# Fitting a helix to a greasy, charged protein surface

How can a small protein cover exposed hydrophobic side chains without stranding the charged groups beside them? That is the problem posed by a lipoyl-binding domain-containing protein from Desulfomonile tiedjei, whose strands and loops set leucines and a tyrosine among glutamates. We follow a 77-residue helical minibinder through rounds of mutation, each made on and compared with the best design so far, called the current lead. All structures and binding effects here are computed estimates that only experiments could confirm.

Target sequence: MGVRFENFLGRELVLPDDRSCDPAEGLWIKREDGGRLAIGMTEPTVLMGGTVREVELLVDDGSEVSKGETVILVLTAKLKYIASPISGTLVCPKDLSSLPENLVKDPYGTTLFHIVSQEDETGRFLDASDYANSLKDSDGARNPGGHKGGVSPTCKAVYMAIGEQNISKGD

Starting binder: STKKGRQQRVDVRVEYYQIVVLVNRSIEIEGGASAYHLLLLSQAKEALDRYDNGEISAKEGVKILKKIKAKAAALLQ

Computed backbone of the complex, before any changes:
Amino acid sequence: MGVRFENFLGRELVLPDDRSCDPAEGLWIKREDGGRLAIGMTEPTVLMGGTVREVELLVDDGSEVSKGETVILVLTAKLKYIASPISGTLVCPKDLSSLPENLVKDPYGTTLFHIVSQEDETGRFLDASDYANSLKDSDGARNPGGHKGGVSPTCKAVYMAIGEQNISKGD
Amino acid sequence: STKKGRQQRVDVRVEYYQIVVLVNRSIEIEGGASAYHLLLLSQAKEALDRYDNGEISAKEGVKILKKIKAKAAALLQ
């Protein structure tokens, strides 16, 4: 069951309504049995990144992480920083080797990590309808297919900025 | 470990992956990997491995990787 979004990069998407979303990070958050949160990438986020080449865990299993701390790097044509959306104990996925394929194939069925948090996540994240509304202003919704075509002036400028400076957050 | 040590590890890995992004983009533009592309990737991997093996510090690793990153960025001009 889910919320339909009619045009994201030329596609109709179904946003699951059994979980919440962090629109700033492009993550879905699903409460599981035992009080832990499963975290993954939403389909809009995966589509914006394209082919996933590698997923690198930056922290060890069982690490205490803070909200906003980068815990995973996702290598696509760019480098995507995955920040934890909530503070807690990070539980690593058991199988990293299948993540690149599975993130693209089945983003909502692919958990990047779990967080065991003493913090209450209620009210912190968007439901599917509110996430769908947030997507209306996104680049994918406003420019369907607009970043097709490989080497754009914007892409080249981003690569040059990476080479001249430390990592720029955002954009 | 420590928050400082964990951040230092992240800094090294981020510098490494930024090189990979730049080199892969140059490979795509040129339609194939050159010997120079492979050299840059090999040098970046060697620096990362030396850090992971405890042969160099995070600061030294970041310095080495930033020099390689400047060369990789020059591929895209």

The starting binder lays its first helix across the site, while its third helix meets the target's Y159 to G163 stretch. Mutations always refer to the binder.

## Round 1: Y17M

How does Y17M change binding to the target? It is predicted to erode binding severely.

The binder's Y17, in the first helix, hydrogen-bonds to target E54 and E56 and rests against both, as well as L73 and L79. With methionine, no reliable binding pose emerges. Tyrosine probably suits this mixed patch because it offers a ring for the leucines and a hydroxyl for the acids, whereas methionine offers only a flexible, greasy chain. The starting design remains the lead.

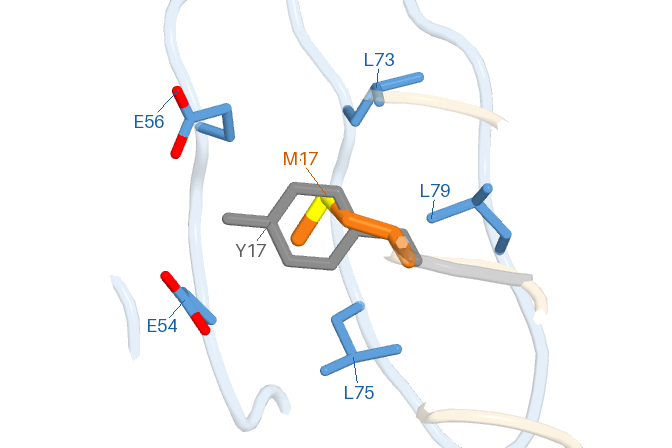
Y17M is overlaid on the earlier pose beside target E54, E56, L73, L75 and L79, with the old side chain gray, the new one orange and target residues blue. The close-ups each come from a single predicted structure, whose polar contacts are dashed; the discussion ignores those that don't recur across predictions.

## Round 2: V14A and L76N

Do V14A and L76N together raise, lower or preserve binding? They are predicted to preserve it.

In the first helix, V14 touches target L73 and Y81, while alanine reaches only Y81. In the third, L76 lies against target Y159 and M160, which asparagine lets go. The binder shifts: its V21 and L22 leave Y159, but V10 finds target T70 and V21 finds A77. These new contacts may offset the losses. Neither mutation is kept.

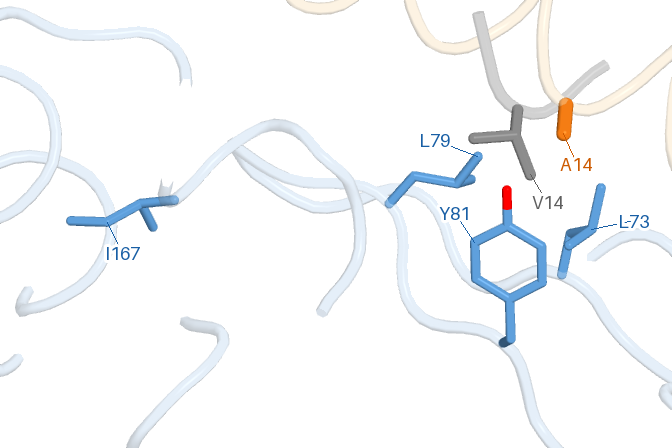
V14A is shown with target L73, L79, Y81 and I167.

## Round 3: I29H

What is the binding outcome of I29H? No meaningful shift is predicted.

Neither side chain at this first-helix position holds a steady contact. The pose moves, so that binder E28 forms a salt bridge with target R53 while binder V21, L22 and R25 lose target Y159. The exchange appears roughly even, and the lead is unchanged.

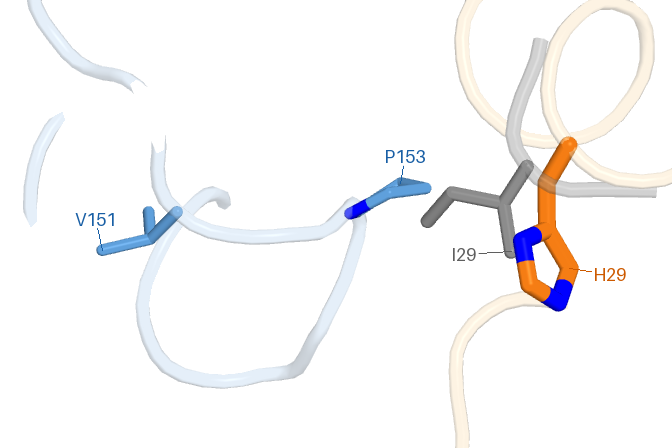
I29H is shown with target V151 and P153.

## Round 4: S42A

Is S42A a help, a hindrance or neither for binding? Neither, according to the prediction.

Position 42 lies in the second helix, away from the target. Removing the serine hydroxyl therefore costs no interface hydrogen bond, and alanine adds no contact. The lead keeps serine.

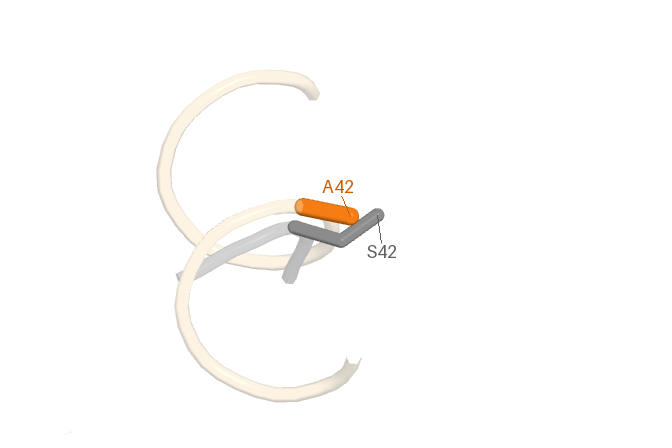
S42A is shown with no target residue near enough to draw.

## Round 5: L76N

Does L76N alone strengthen binding? No, predicted binding stays about the same.

The smaller, polar asparagine again gives up leucine's contacts with target Y159 and M160, and binder V21 and L22 also lose Y159. This hydrophobic patch looks useful in the structure but seems to contribute little. The mutation is set aside.

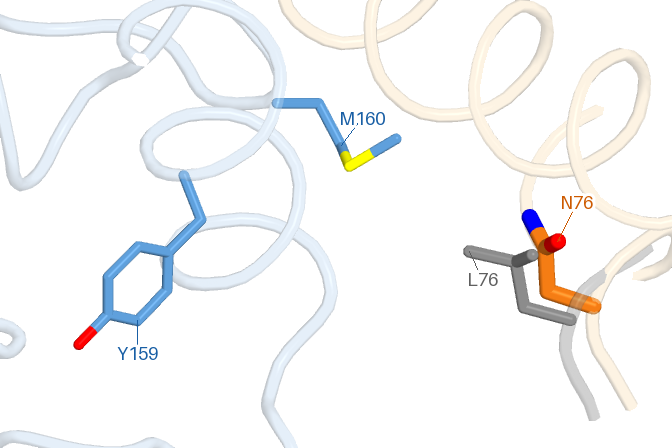
L76N is shown with target Y159 and M160.

## Round 6: V14M and R25E

How do V14M and R25E change binding? They are predicted to weaken it sharply.

Methionine at position 14 keeps target Y81 but loses L73. Further along the first helix, R25 lies against target V151 and Y159, whereas glutamate finds no lasting partner. The pose shifts, taking binder V21 and L22 off Y159. Methionine may fit poorly where the compact valine sits, or the charge reversal may be unfavorable; this pair cannot tell us which. Both are discarded.

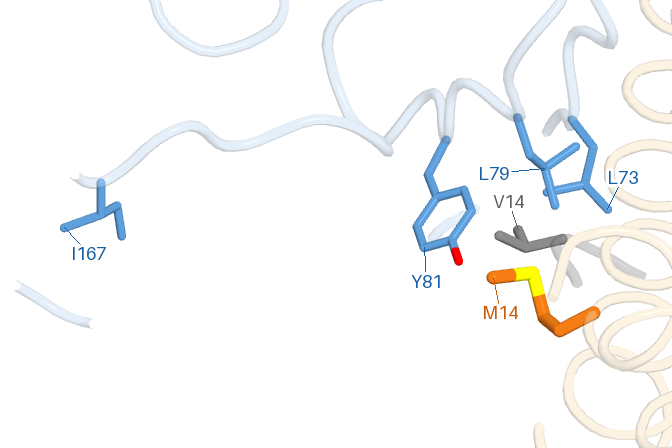
V14M is shown with target L73, L79, Y81 and I167.

## Round 7: L22T and A73M

Consider L22T with A73M: is binding raised, lowered or preserved? The prediction is that it is lowered.

The first helix's L22 touches target Y159, and the third helix's A73 sits against target G163. Neither replacement keeps a steady contact, and the binder moves, with V21 also leaving Y159. Since Y159 contacts are lost harmlessly in other rounds, crowding by methionine is a plausible cause, though neither mutation is tested alone. The lead stands.

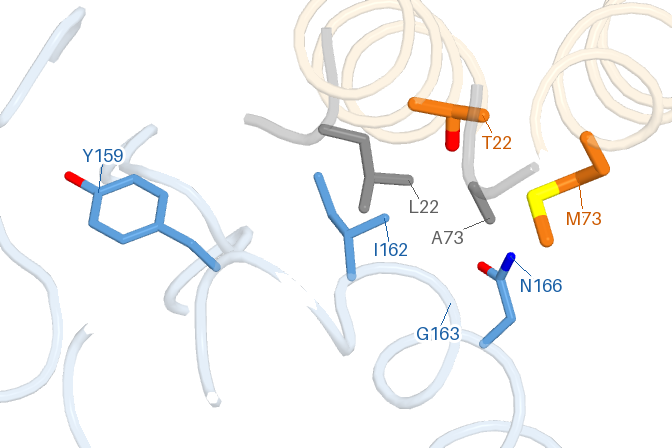
L22T and A73M are shown with target Y159, I162, G163 and N166.

## Round 8: Q18H and R25A

What happens to binding with Q18H and R25A? An improvement is predicted.

In the first helix, Q18 touches target I162, while histidine instead brushes L79 and Y81. Alanine at position 25 gives up arginine's contacts with target V151 and Y159 and only grazes T154. Binder R9 also settles against target L58. The helix may now sit better on the leucine-rich surface, but such light contacts do not fully explain the gain, and neither mutation can claim it alone. Both enter the new lead.

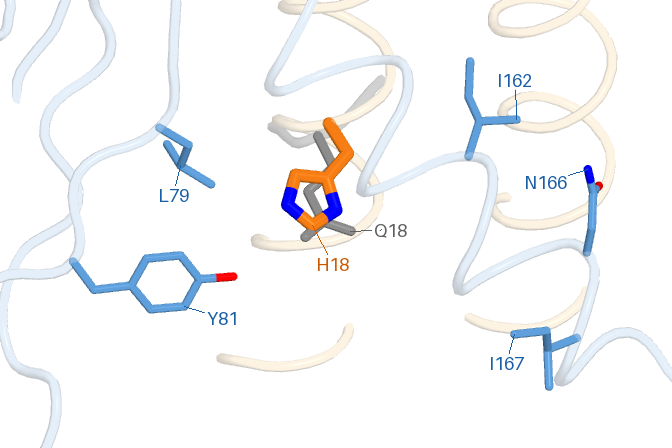
Q18H is shown with target L79, Y81, I162, N166 and I167.

## Round 9: V10A

What is the verdict on V10A: help, hindrance or neither? The computed answer is neither.

Valine and alanine at this first-helix position both touch target L58. The pose adjusts, and binder R9 gains a hydrogen bond to the backbone of target L57. Valine's extra bulk apparently adds little, and the current lead is retained.

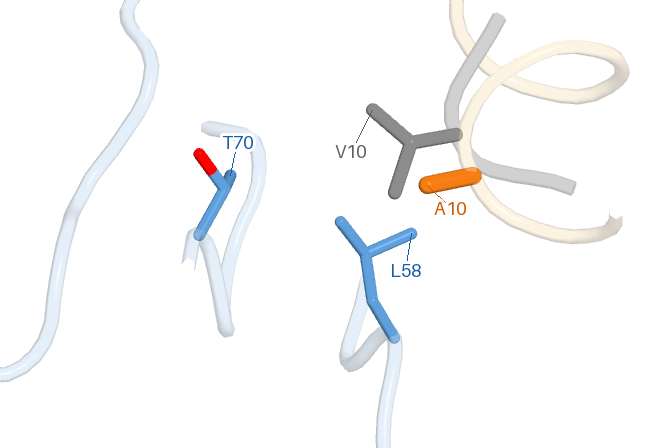
V10A is shown with target L58 and T70.

## Round 10: Y17N

Does Y17N strengthen binding? No, binding is predicted to become far weaker.

In the current lead, Y17 hydrogen-bonds to target E54 and E56 and nestles against L73, L75 and L79. With asparagine, the binder has no dependable pose. Asparagine can donate hydrogen bonds, but it is short and lacks a broad hydrophobic face. Together with round 1, this suggests that the site needs tyrosine's combination of reach, ring and hydroxyl. Y17 stays.

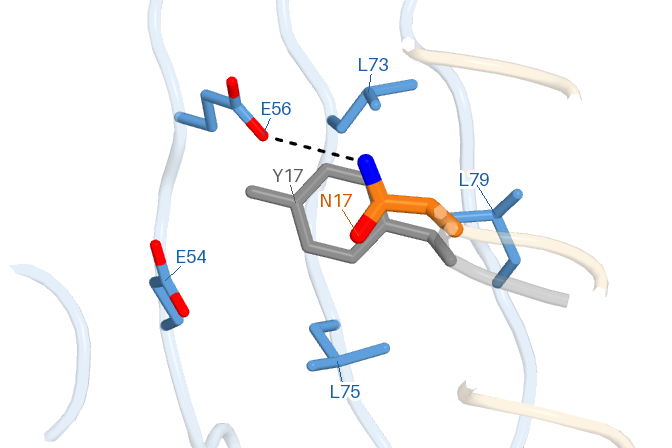
Y17N is shown with target E54, E56, L73, L75 and L79.

## Round 11: A70K

How does A70K affect binding? It is expected to leave binding as it is.

Neither alanine nor lysine at this third-helix position engages the target steadily. The added charge finds no partner and presumably stays in water, so the lead is unchanged.

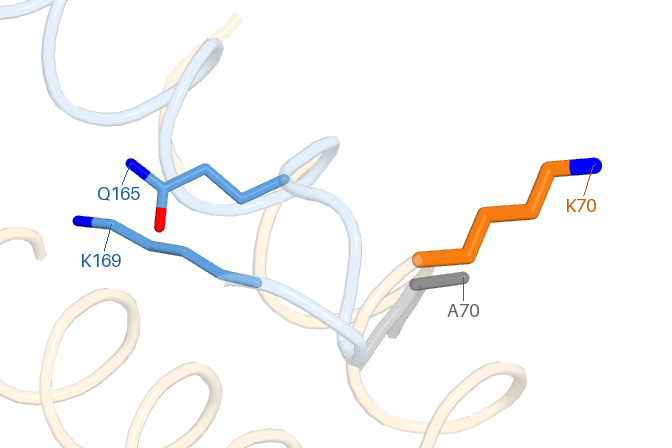
A70K is shown with target Q165 and K169.

## Round 12: L76M

Does L76M raise, lower or preserve binding? It preserves predicted binding.

In this lead, L76 touches target Y159. Methionine keeps that contact and reaches K156, while binder E28 and I29 pick up target V151. As adding contacts here matters no more than removing them does in round 5, this region is probably peripheral. Leucine is retained.

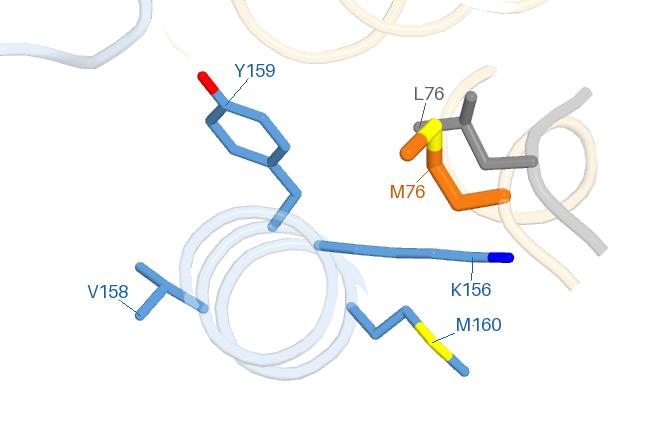
L76M is shown with target K156, V158, Y159 and M160.

## Round 13: V10K

What is the outcome of V10K for binding? The prediction shows an improvement.

Valine touches only target L58. Lysine keeps that contact, extends to T70 and Y81, and hydrogen-bonds to T70; binder V21 also gains target A77. Lysine's long carbon chain can cover hydrophobic surface while its amino group meets a polar partner. That would explain why it helps where alanine makes no difference. V10K joins Q18H and R25A in the new lead.

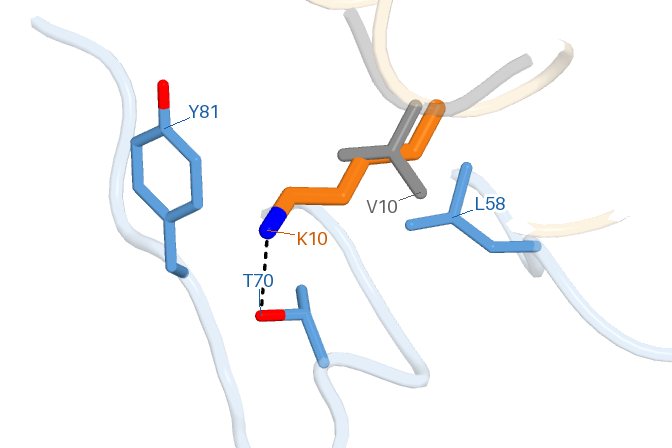
V10K is shown with target L58, T70 and Y81.

## Round 14: K10V and V14E

Do K10V and V14E help, hinder or do neither? They are a major hindrance to predicted binding.

Returning to valine at position 10 leaves only the contact with target L58. Glutamate at position 14 touches and hydrogen-bonds to target Y81 but loses valine's contacts with L73 and L79. Binder V21, L22 and A25 gain target Y159 without rescuing the design. Undoing round 13 should account for part of the drop, and placing a charge among leucines probably adds to it. Neither mutation is kept.

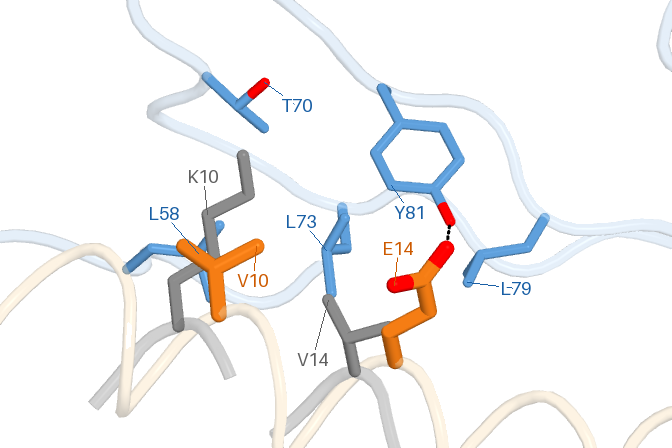
K10V and V14E are shown with target L58, T70, L73, L79 and Y81.

## Round 15: H18E

Does H18E strengthen binding? No, computed binding remains much the same.

Histidine rests against target L79, whereas glutamate touches I162, and binder L22 and A25 gain target Y159. Position 18 thus seems to accept quite different polar side chains, so round 8's gain need not depend on histidine itself. The lead keeps H18.

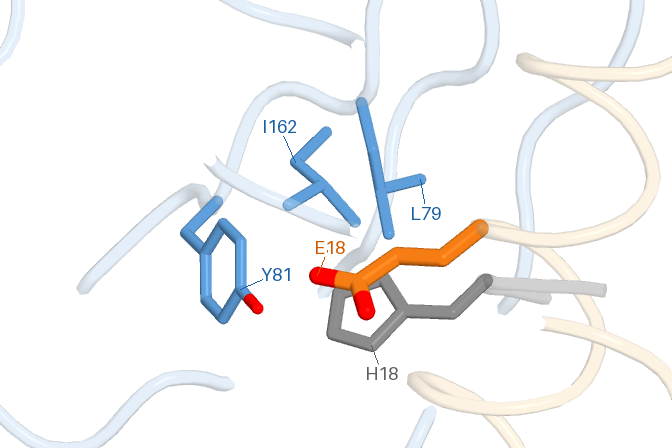
H18E is shown with target L79, Y81 and I162.

## The resulting design

The best design is the lead from round 13, carrying V10K, Q18H and R25A. Its predicted binding is far better than the starting design's, and its interface is modelled with confidence.

Final binder: STKKGRQQRKDVRVEYYHIVVLVNASIEIEGGASAYHLLLLSQAKEALDRYDNGEISAKEGVKILKKIKAKAAALLQ

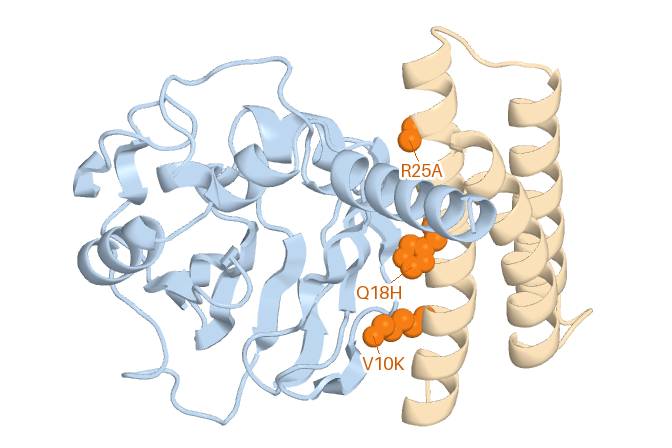
The final complex shows the target in pale blue, the binder in pale orange and side chains that differ from the start as orange spheres.

## What this target wants

The predictions favor an interface carried by the binder's first helix. Its anchor is tyrosine at position 17, bridging target E54 and E56 and the leucines L73, L75 and L79. Position 10 benefits from lysine, which runs past target L58 and Y81 to hydrogen-bond with T70. Position 14 appears to suit a small hydrophobic side chain against target L73, L79 and Y81.

Basic residues complement the acidic rim in the model, although none of the following is mutated: binder R6 pairs with target E69, R9 and R13 pair with E56, and K3 hydrogen-bonds to S66. Histidine or glutamate serves at position 18 alongside alanine at 25.

Above all, the predictions argue against replacing Y17 with methionine or asparagine. With less certainty, because the mutations come in pairs, they disfavor long or charged side chains at position 14, glutamate at 25, and L22T combined with A73M. Extra contacts around target Y159, and the changes tried at binder positions 29, 42, 70 and 76, offer little predicted benefit.